The starting design is a 70-residue minibinder whose three helices all touch its target, an anti-sigma factor antagonist from Planctomycetota. The structures and binding changes described here are a computer model's predictions, not laboratory observations.

Target sequence: MSDEPELDSSDDSGFHSPQYALTEDGLLKVYSVGPTTVLGFDGQDVPSEFNAAHYRAAISDLLVANDSSIVAFDLSGVKLVPSGMLGLLVSLKQLDKLTPTVQIFNPSDDVKEVLQITKLNTLIEVHELEA

Starting binder: QSEEELEGVYELYPFMNSKGLEVIIRYDERFLRELERKGEERYRREIRRTRRIIRFLKDLLEVVKELESQ

In silico complex, binder last:
């Protein structure tokens, strides 16, 4: 839980949590729902400044803080992610003291294709939800 | 400047065959083009990192192709 008291007062009913934090670099939305910590790209279709290399420890800390057994990435509206993100997902399956379920929601067709061809969709749960 | 930037990508090696690596390389080349379109000066660090990752993946592809031929 990267807890900043900053709340988005936009009218966002139904689909999104009304309450979220940002990662320290300000690039990802973070919120918790039950056993799940959710990370989203906050409307970025190509997250150009995203550097996956430093998120393993940050996400591990979030999972502990939120008492989460599931980490989910909301890729709604995301066209492309850097391939370092795929490596991050694999590394989250190999955390020292945690074995979270790793989920991706609403990946683009391009992202799904990469997951299928690489067989990463056997390690990472892919979910599609209606908007 | 350290190999930390490659750490996430390095985790993919045990799960990749040459077909998978070719797809990932093509995918990262598209990502590079998007960075360049958005602004080469603004995203200079990210472009350099992405180019380094692509070089690494291409080198890895050659190793994987060699292993697959055995």
């Amino acid at each position: 839980m990267s807890d900043e008291p900053e709340l988005d007062s936009s009218d966002d009913s139904g689909f999104h949590s009304p309450q979220y934090a940002l990662t320290e670099d300000g690039l990802l939305k973070v919120y918790s729902v039950g056993p799940t910590t959710v990370l989203g790209f906050d409307g970025q279709d190509v997250p150009s400044e995203f550097n996956a290399a430093h998120y393993r420890a940050a996400i591990s800390d979030l999972l502990v803080a939120n008492d989460s057994s599931i980490v989910a990435f909301d890729l709604s509206g995301v066209k492309l992610v850097p391939s370092g993100m795929l490596g991050l997902l694999v590394s989250l399956k190999q955390l020292d003291k945690l074995t979270p379920t790793v989920q991706i929601f609403n990946p683009s067709d391009d992202v799904k294709e990469v997951l299928q061809i690489t067989k990463l969709n056997t390690l990472i749960e892919v979910h599609e939800l209606e908007a | 400047q350290s190999e930390e930037e490659l750490e996430g990508v390095y985790e993919l090696y045990p799960f990749m065959n040459s077909k998978g690596l070719e797809v990932i390389i093509r995918y990262d080349e598209r990502f590079l083009r998007e960075l360049e379109r958005k602004g080469e000066e603004r995203y200079r660090r990210e472009i350099r990192r992405t180019r380094r990752i692509i070089r690494f993946l291409k080198d890895l592809l050659e190793v994987v192709k060699e292993l697959e031929s055995q």

The binder's first helix and the loop after it lay L12, F15 and M16 across a largely hydrophobic target patch that includes L86, G87, V90 and L120. Along the second helix, V23 rests on target V114 and I117, Y27 reaches target L80 and V81, and D28 hydrogen-bonds to target S83. The far end of that helix and the start of the third meet the target loop running from V46 to F50.

Each mutant is built on the best design so far, called the template, and compared with it. Residues belong to the binder unless marked as the target's.

Engineered into the starting design, I24R+D28N is predicted to loosen binding greatly. In the template, I24 leans on target T118, while D28 hydrogen-bonds to both the backbone and side chain of target S83. The mutant cannot be placed reliably, so its contacts are unknown. Burying an arginine or losing the aspartate's charge could each be responsible.

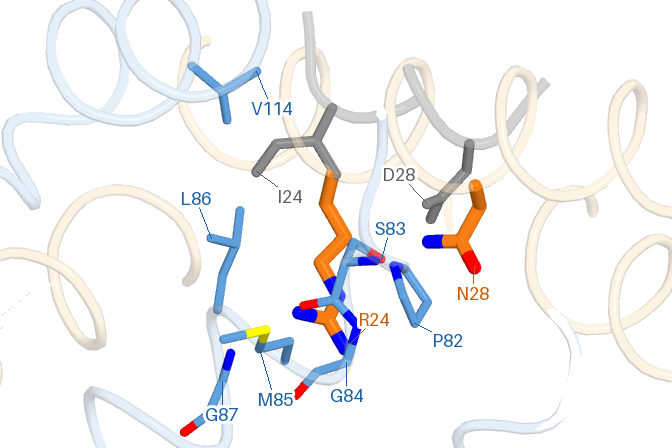
I24R+D28N laid onto the template's pose near target S83, L86 and V114, with old side chains in gray, new ones in orange and target residues in blue. Only one of the repeated predictions is pictured each time, with dashes for its possible hydrogen bonds; some don't hold up in repeat predictions, and the text doesn't count them.

What G20H+D28S produces is weaker predicted binding. In the second helix, histidine turns a glancing contact with target T118 into packing and a backbone hydrogen bond. Serine still bonds to the side chain of target S83 but loses its backbone, and E11, F15 and K19 each give up some packing. The reduced hold on target S83 may outweigh what histidine adds.

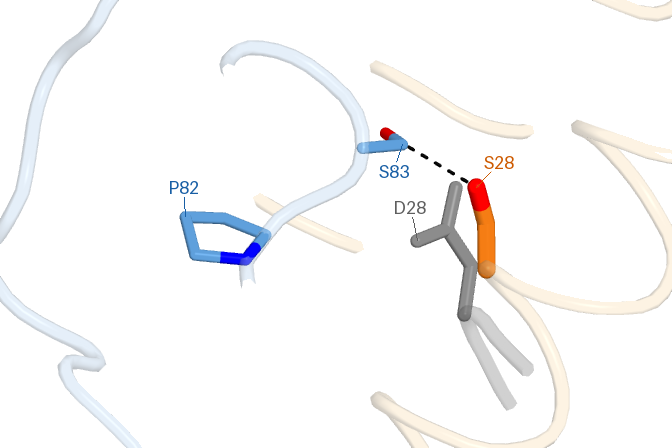
D28S beside target P82 and S83.

K19E+Y27A greatly improves predicted binding, and this mutant becomes the template. Position 19, early in the second helix, rests on target I117 with either charge. Alanine gives up the tyrosine's hydrogen bond to the backbone of target V81 and its packing against target L80, V81, D110 and V114, while V9 newly reaches target S83. These mostly lost contacts do not explain the gain, and neither change can be credited alone.

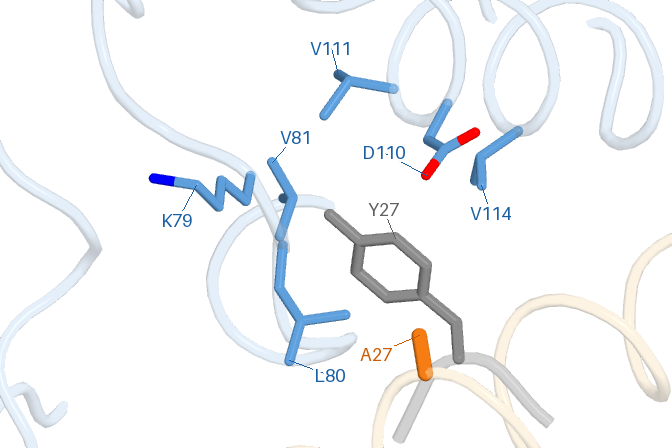
Y27A among target L80, V81, D110 and V114.

Introduced into this new template, G8K loosens modelled binding sharply. The glycine, in the first helix, only grazes target G87, and lysine finds no stable partner. A long, charged side chain probably fits poorly against this mostly nonpolar surface.

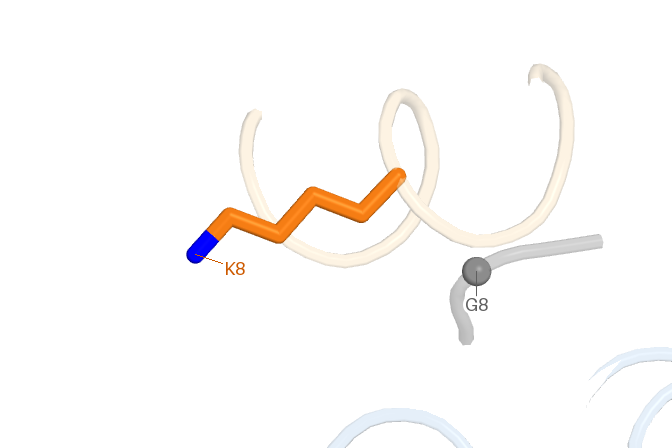
G8K, with the old binder laid onto the new pose and no target residue close enough to draw.

With E7H+E11K, the expected result is weaker binding. In the first helix, position 7 trades packing on target N51 and A53 for a hydrogen bond to target R56. Position 11 goes from light contact to resting on target V90 and hydrogen-bonding to target Q94. Despite those additions, removing two negative charges near the target's positive R56 may be costly.

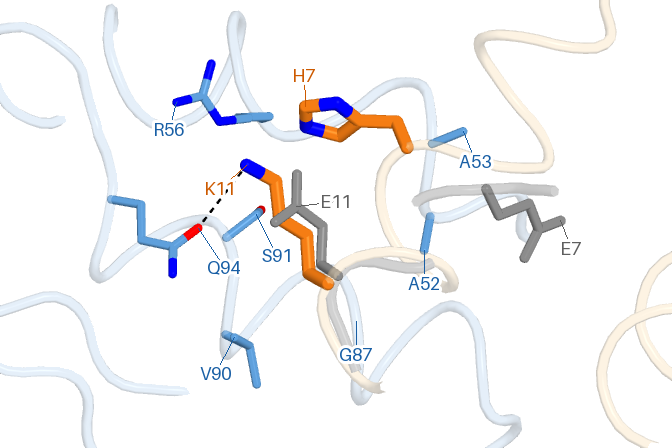
E7H+E11K near target A53, R56, V90 and Q94.

G8K+L12E severely weakens predicted binding. The template's L12 sits against target L86, G87 and V90, whereas the mutant has no dependable placement. G8K is already very damaging alone, so glutamate's share is unclear, though a charge is an unlikely match for that greasy patch.

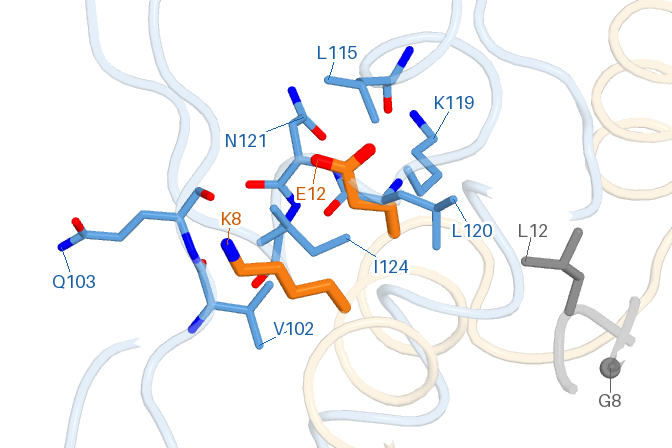
G8K+L12E laid onto the template's pose, with target L115, K119 and L120 among the residues drawn.

Built into the template, D28T+L57S is computed to make binding far looser. It replaces the aspartate bonded to target S83 and a third-helix leucine that only brushes the same residue. No trustworthy arrangement of the complex emerges. Threonine may fail to reproduce the hydrogen bonds, or losing the leucine may unsettle the binder's own fold.

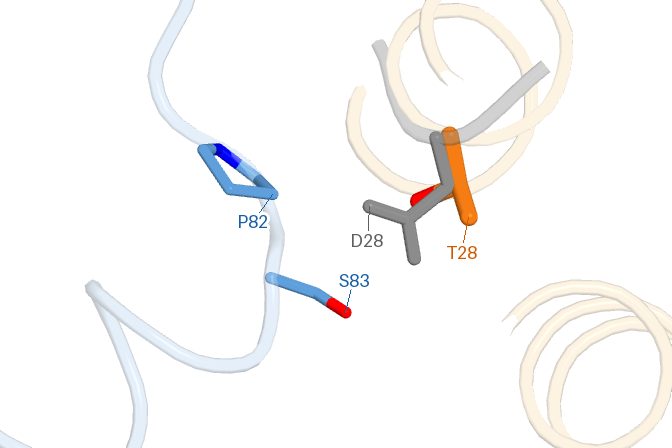
D28T laid onto the template's pose beside target P82 and S83.

What L12Y yields in the model is weaker binding. Tyrosine keeps the leucine's contact with target V90 but loses target L86 and G87, and V9 comes away from target S83. The ring seems to be a poorer shape for this spot.

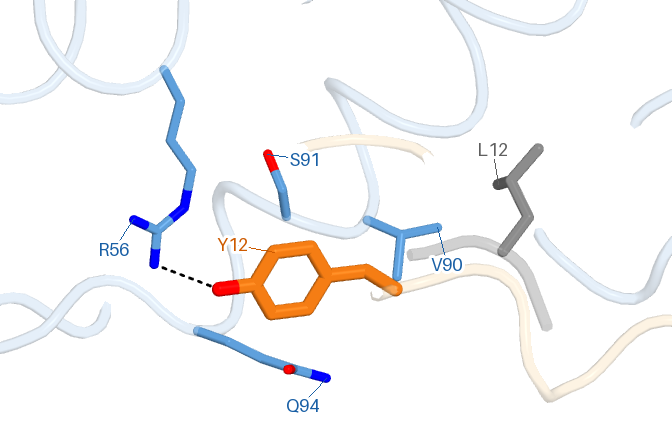
L12Y near target V90, S91 and Q94, with the old binder laid onto the new pose.

V9P+G20S weakens predicted binding. Serine improves on glycine's faint contacts, bonding to the backbone of target I117 and pressing on target T118, although M16 loses its own contact there. Proline barely reaches target S83, where valine was seated. It also lacks a backbone amide hydrogen, so it may disturb the first helix.

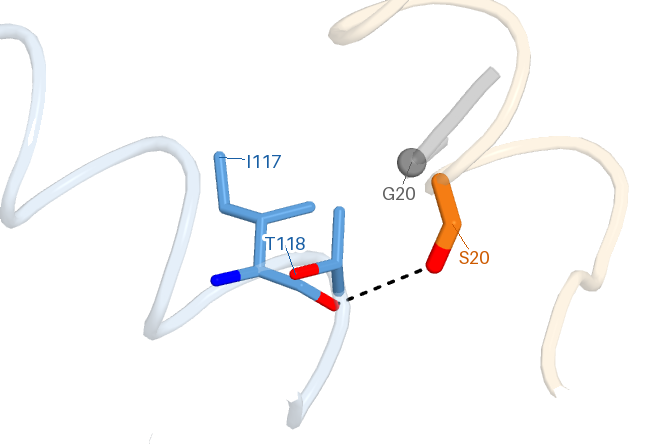
G20S beside target I117 and T118.

Added to the template, G8I+F15Y tightens predicted binding, and both changes are carried forward. Isoleucine nestles against target A52, G87 and L88, where glycine offered almost nothing, and E5 gains packing and a backbone hydrogen bond at target A52. Tyrosine keeps the phenylalanine's contacts with target V90, L120 and L123. Filling the gap at position 8 with a nonpolar group is a plausible benefit, but neither change is tested alone.

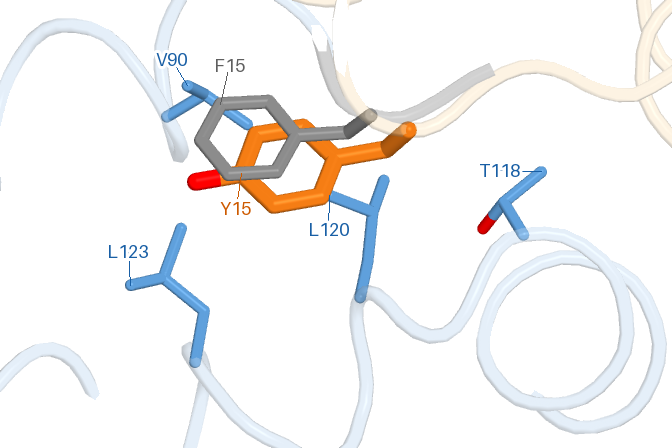
F15Y among target V90, T118, L120 and L123.

What E11N+E46N brings is weaker computed binding. In this template, E11 forms a salt bridge with target R56 and lies against target S91, and the shorter, neutral asparagine sustains neither. In the third helix, position 46 swaps packing on target E49 for a hydrogen bond to the backbone of target S48. E5 also loses its hold on target N51 and A52.

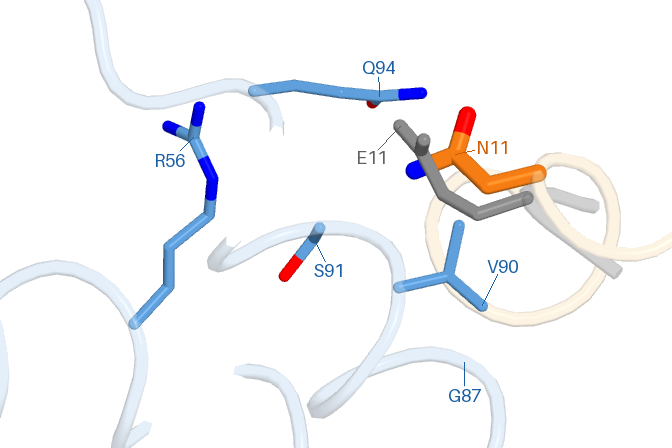
E11N near target R56, S91 and Q94.

L12I reduces predicted affinity. Like tyrosine, isoleucine retains target V90 but lets go of target L86 and G87. It matches leucine in size and is similarly hydrophobic, which suggests that the place where the side chain branches matters here.

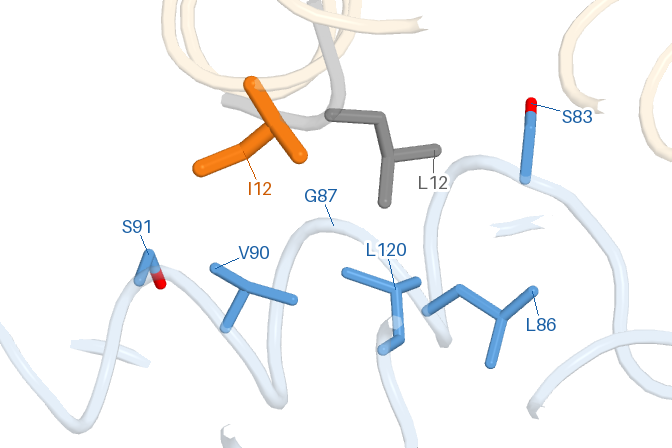
L12I near target L86, G87 and V90.

Engineered into the template, M16L+E46N roughly preserves predicted binding and is not adopted. In the loop, leucine settles on target T118, whereas this template's methionine has no consistent contact. N46 again exchanges target E49 for the backbone of target S48. Its tolerance here points to E11N as the likelier liability in the earlier pair, unless M16L is masking a cost.

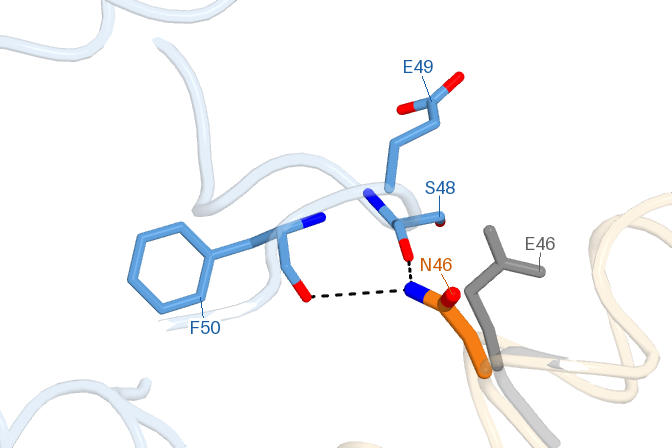
E46N beside target S48, E49 and F50.

What E34R produces is tighter predicted binding, making this mutant the template. The glutamate, late in the second helix, has no steady partner. Arginine forms a salt bridge with target D45 and a hydrogen bond to the backbone of target V46, although K38 loses its bond to target S48. A long, positive side chain appears well suited to this acidic loop.

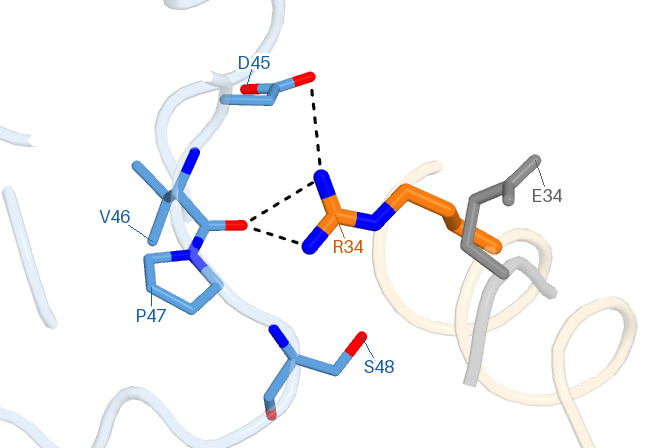
E34R alongside target D45, V46, P47 and S48.

I24H+R49M greatly weakens modelled binding. Histidine presses on target L86 and T118, which isoleucine only skims. In the third helix, methionine loses the arginine's hydrogen bond to the backbone of target F50 and its contact with target N51. The first helix's contacts shift too, breaking E5's bond to target A52 and E11's salt bridge to target R56. Crowding at position 24, a lost anchor at 49, or both could be to blame.

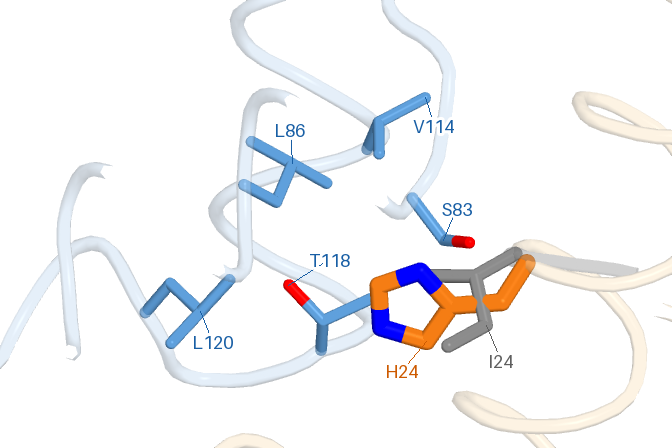
I24H among target S83, L86, V114 and T118.

Placed in the template, I8V+E46Q leaves predicted binding about the same and is not kept. Valine covers the same target residues as isoleucine and adds target A53, while glutamine retains only a light touch on target S48 and E49. Elsewhere, I24 gains packing and E11 loses its salt bridge, so gains and losses may cancel.

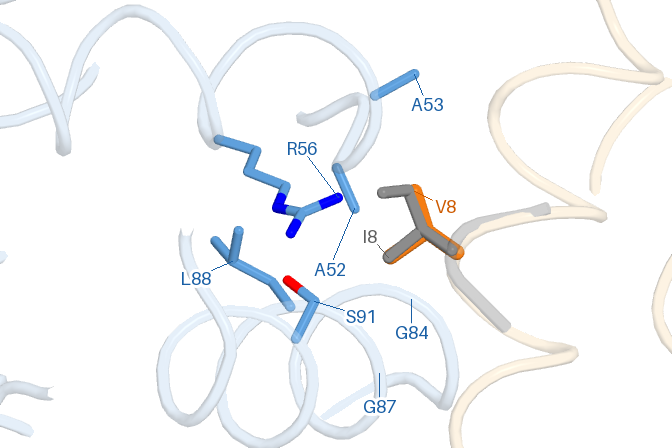
I8V among target A52, A53, G87 and L88.

The best design overall carries G8I+F15Y+K19E+Y27A+E34R. Its interface is modelled with confidence, and it is predicted to bind far better than the starting design.

Final binder: QSEEELEIVYELYPYMNSEGLEVIIRADERFLRRLERKGEERYRREIRRTRRIIRFLKDLLEVVKELESQ

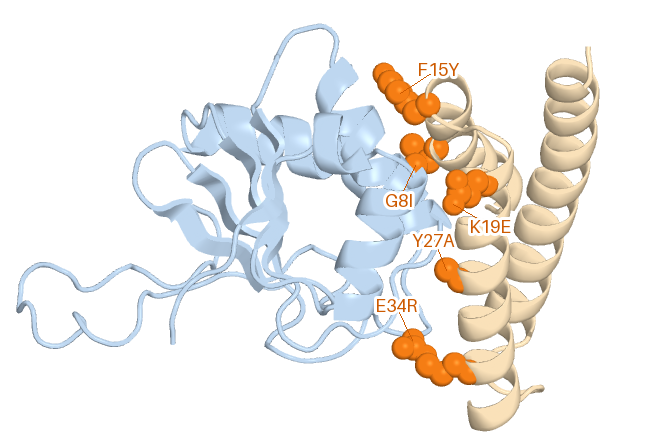
The final complex, with the target in pale blue, the binder in pale orange and the side chains that differ from the start as orange spheres.

For this target, the predictions favor a first helix with well-fitted hydrophobic side chains. That means isoleucine or valine at position 8 against target A52, G87 and L88, leucine at 12 against target L86, G87 and V90, and an aromatic ring at 15 against target L120 and L123. In the second helix, they favor a small alanine at 27 together with glutamate at 19.

Around that core, the preferred designs keep polar anchors: aspartate at 28 for target S83, glutamate at 11 near target R56, arginine at 34 for target D45, and arginine at 49 for the backbone of target F50. The clearest things to avoid are lysine at 8 and tyrosine or isoleucine at 12. On the less direct evidence of paired changes, the predictions also discourage proline at 9, larger residues in place of G20, arginine or histidine at 24, and replacing E11, D28 or R49.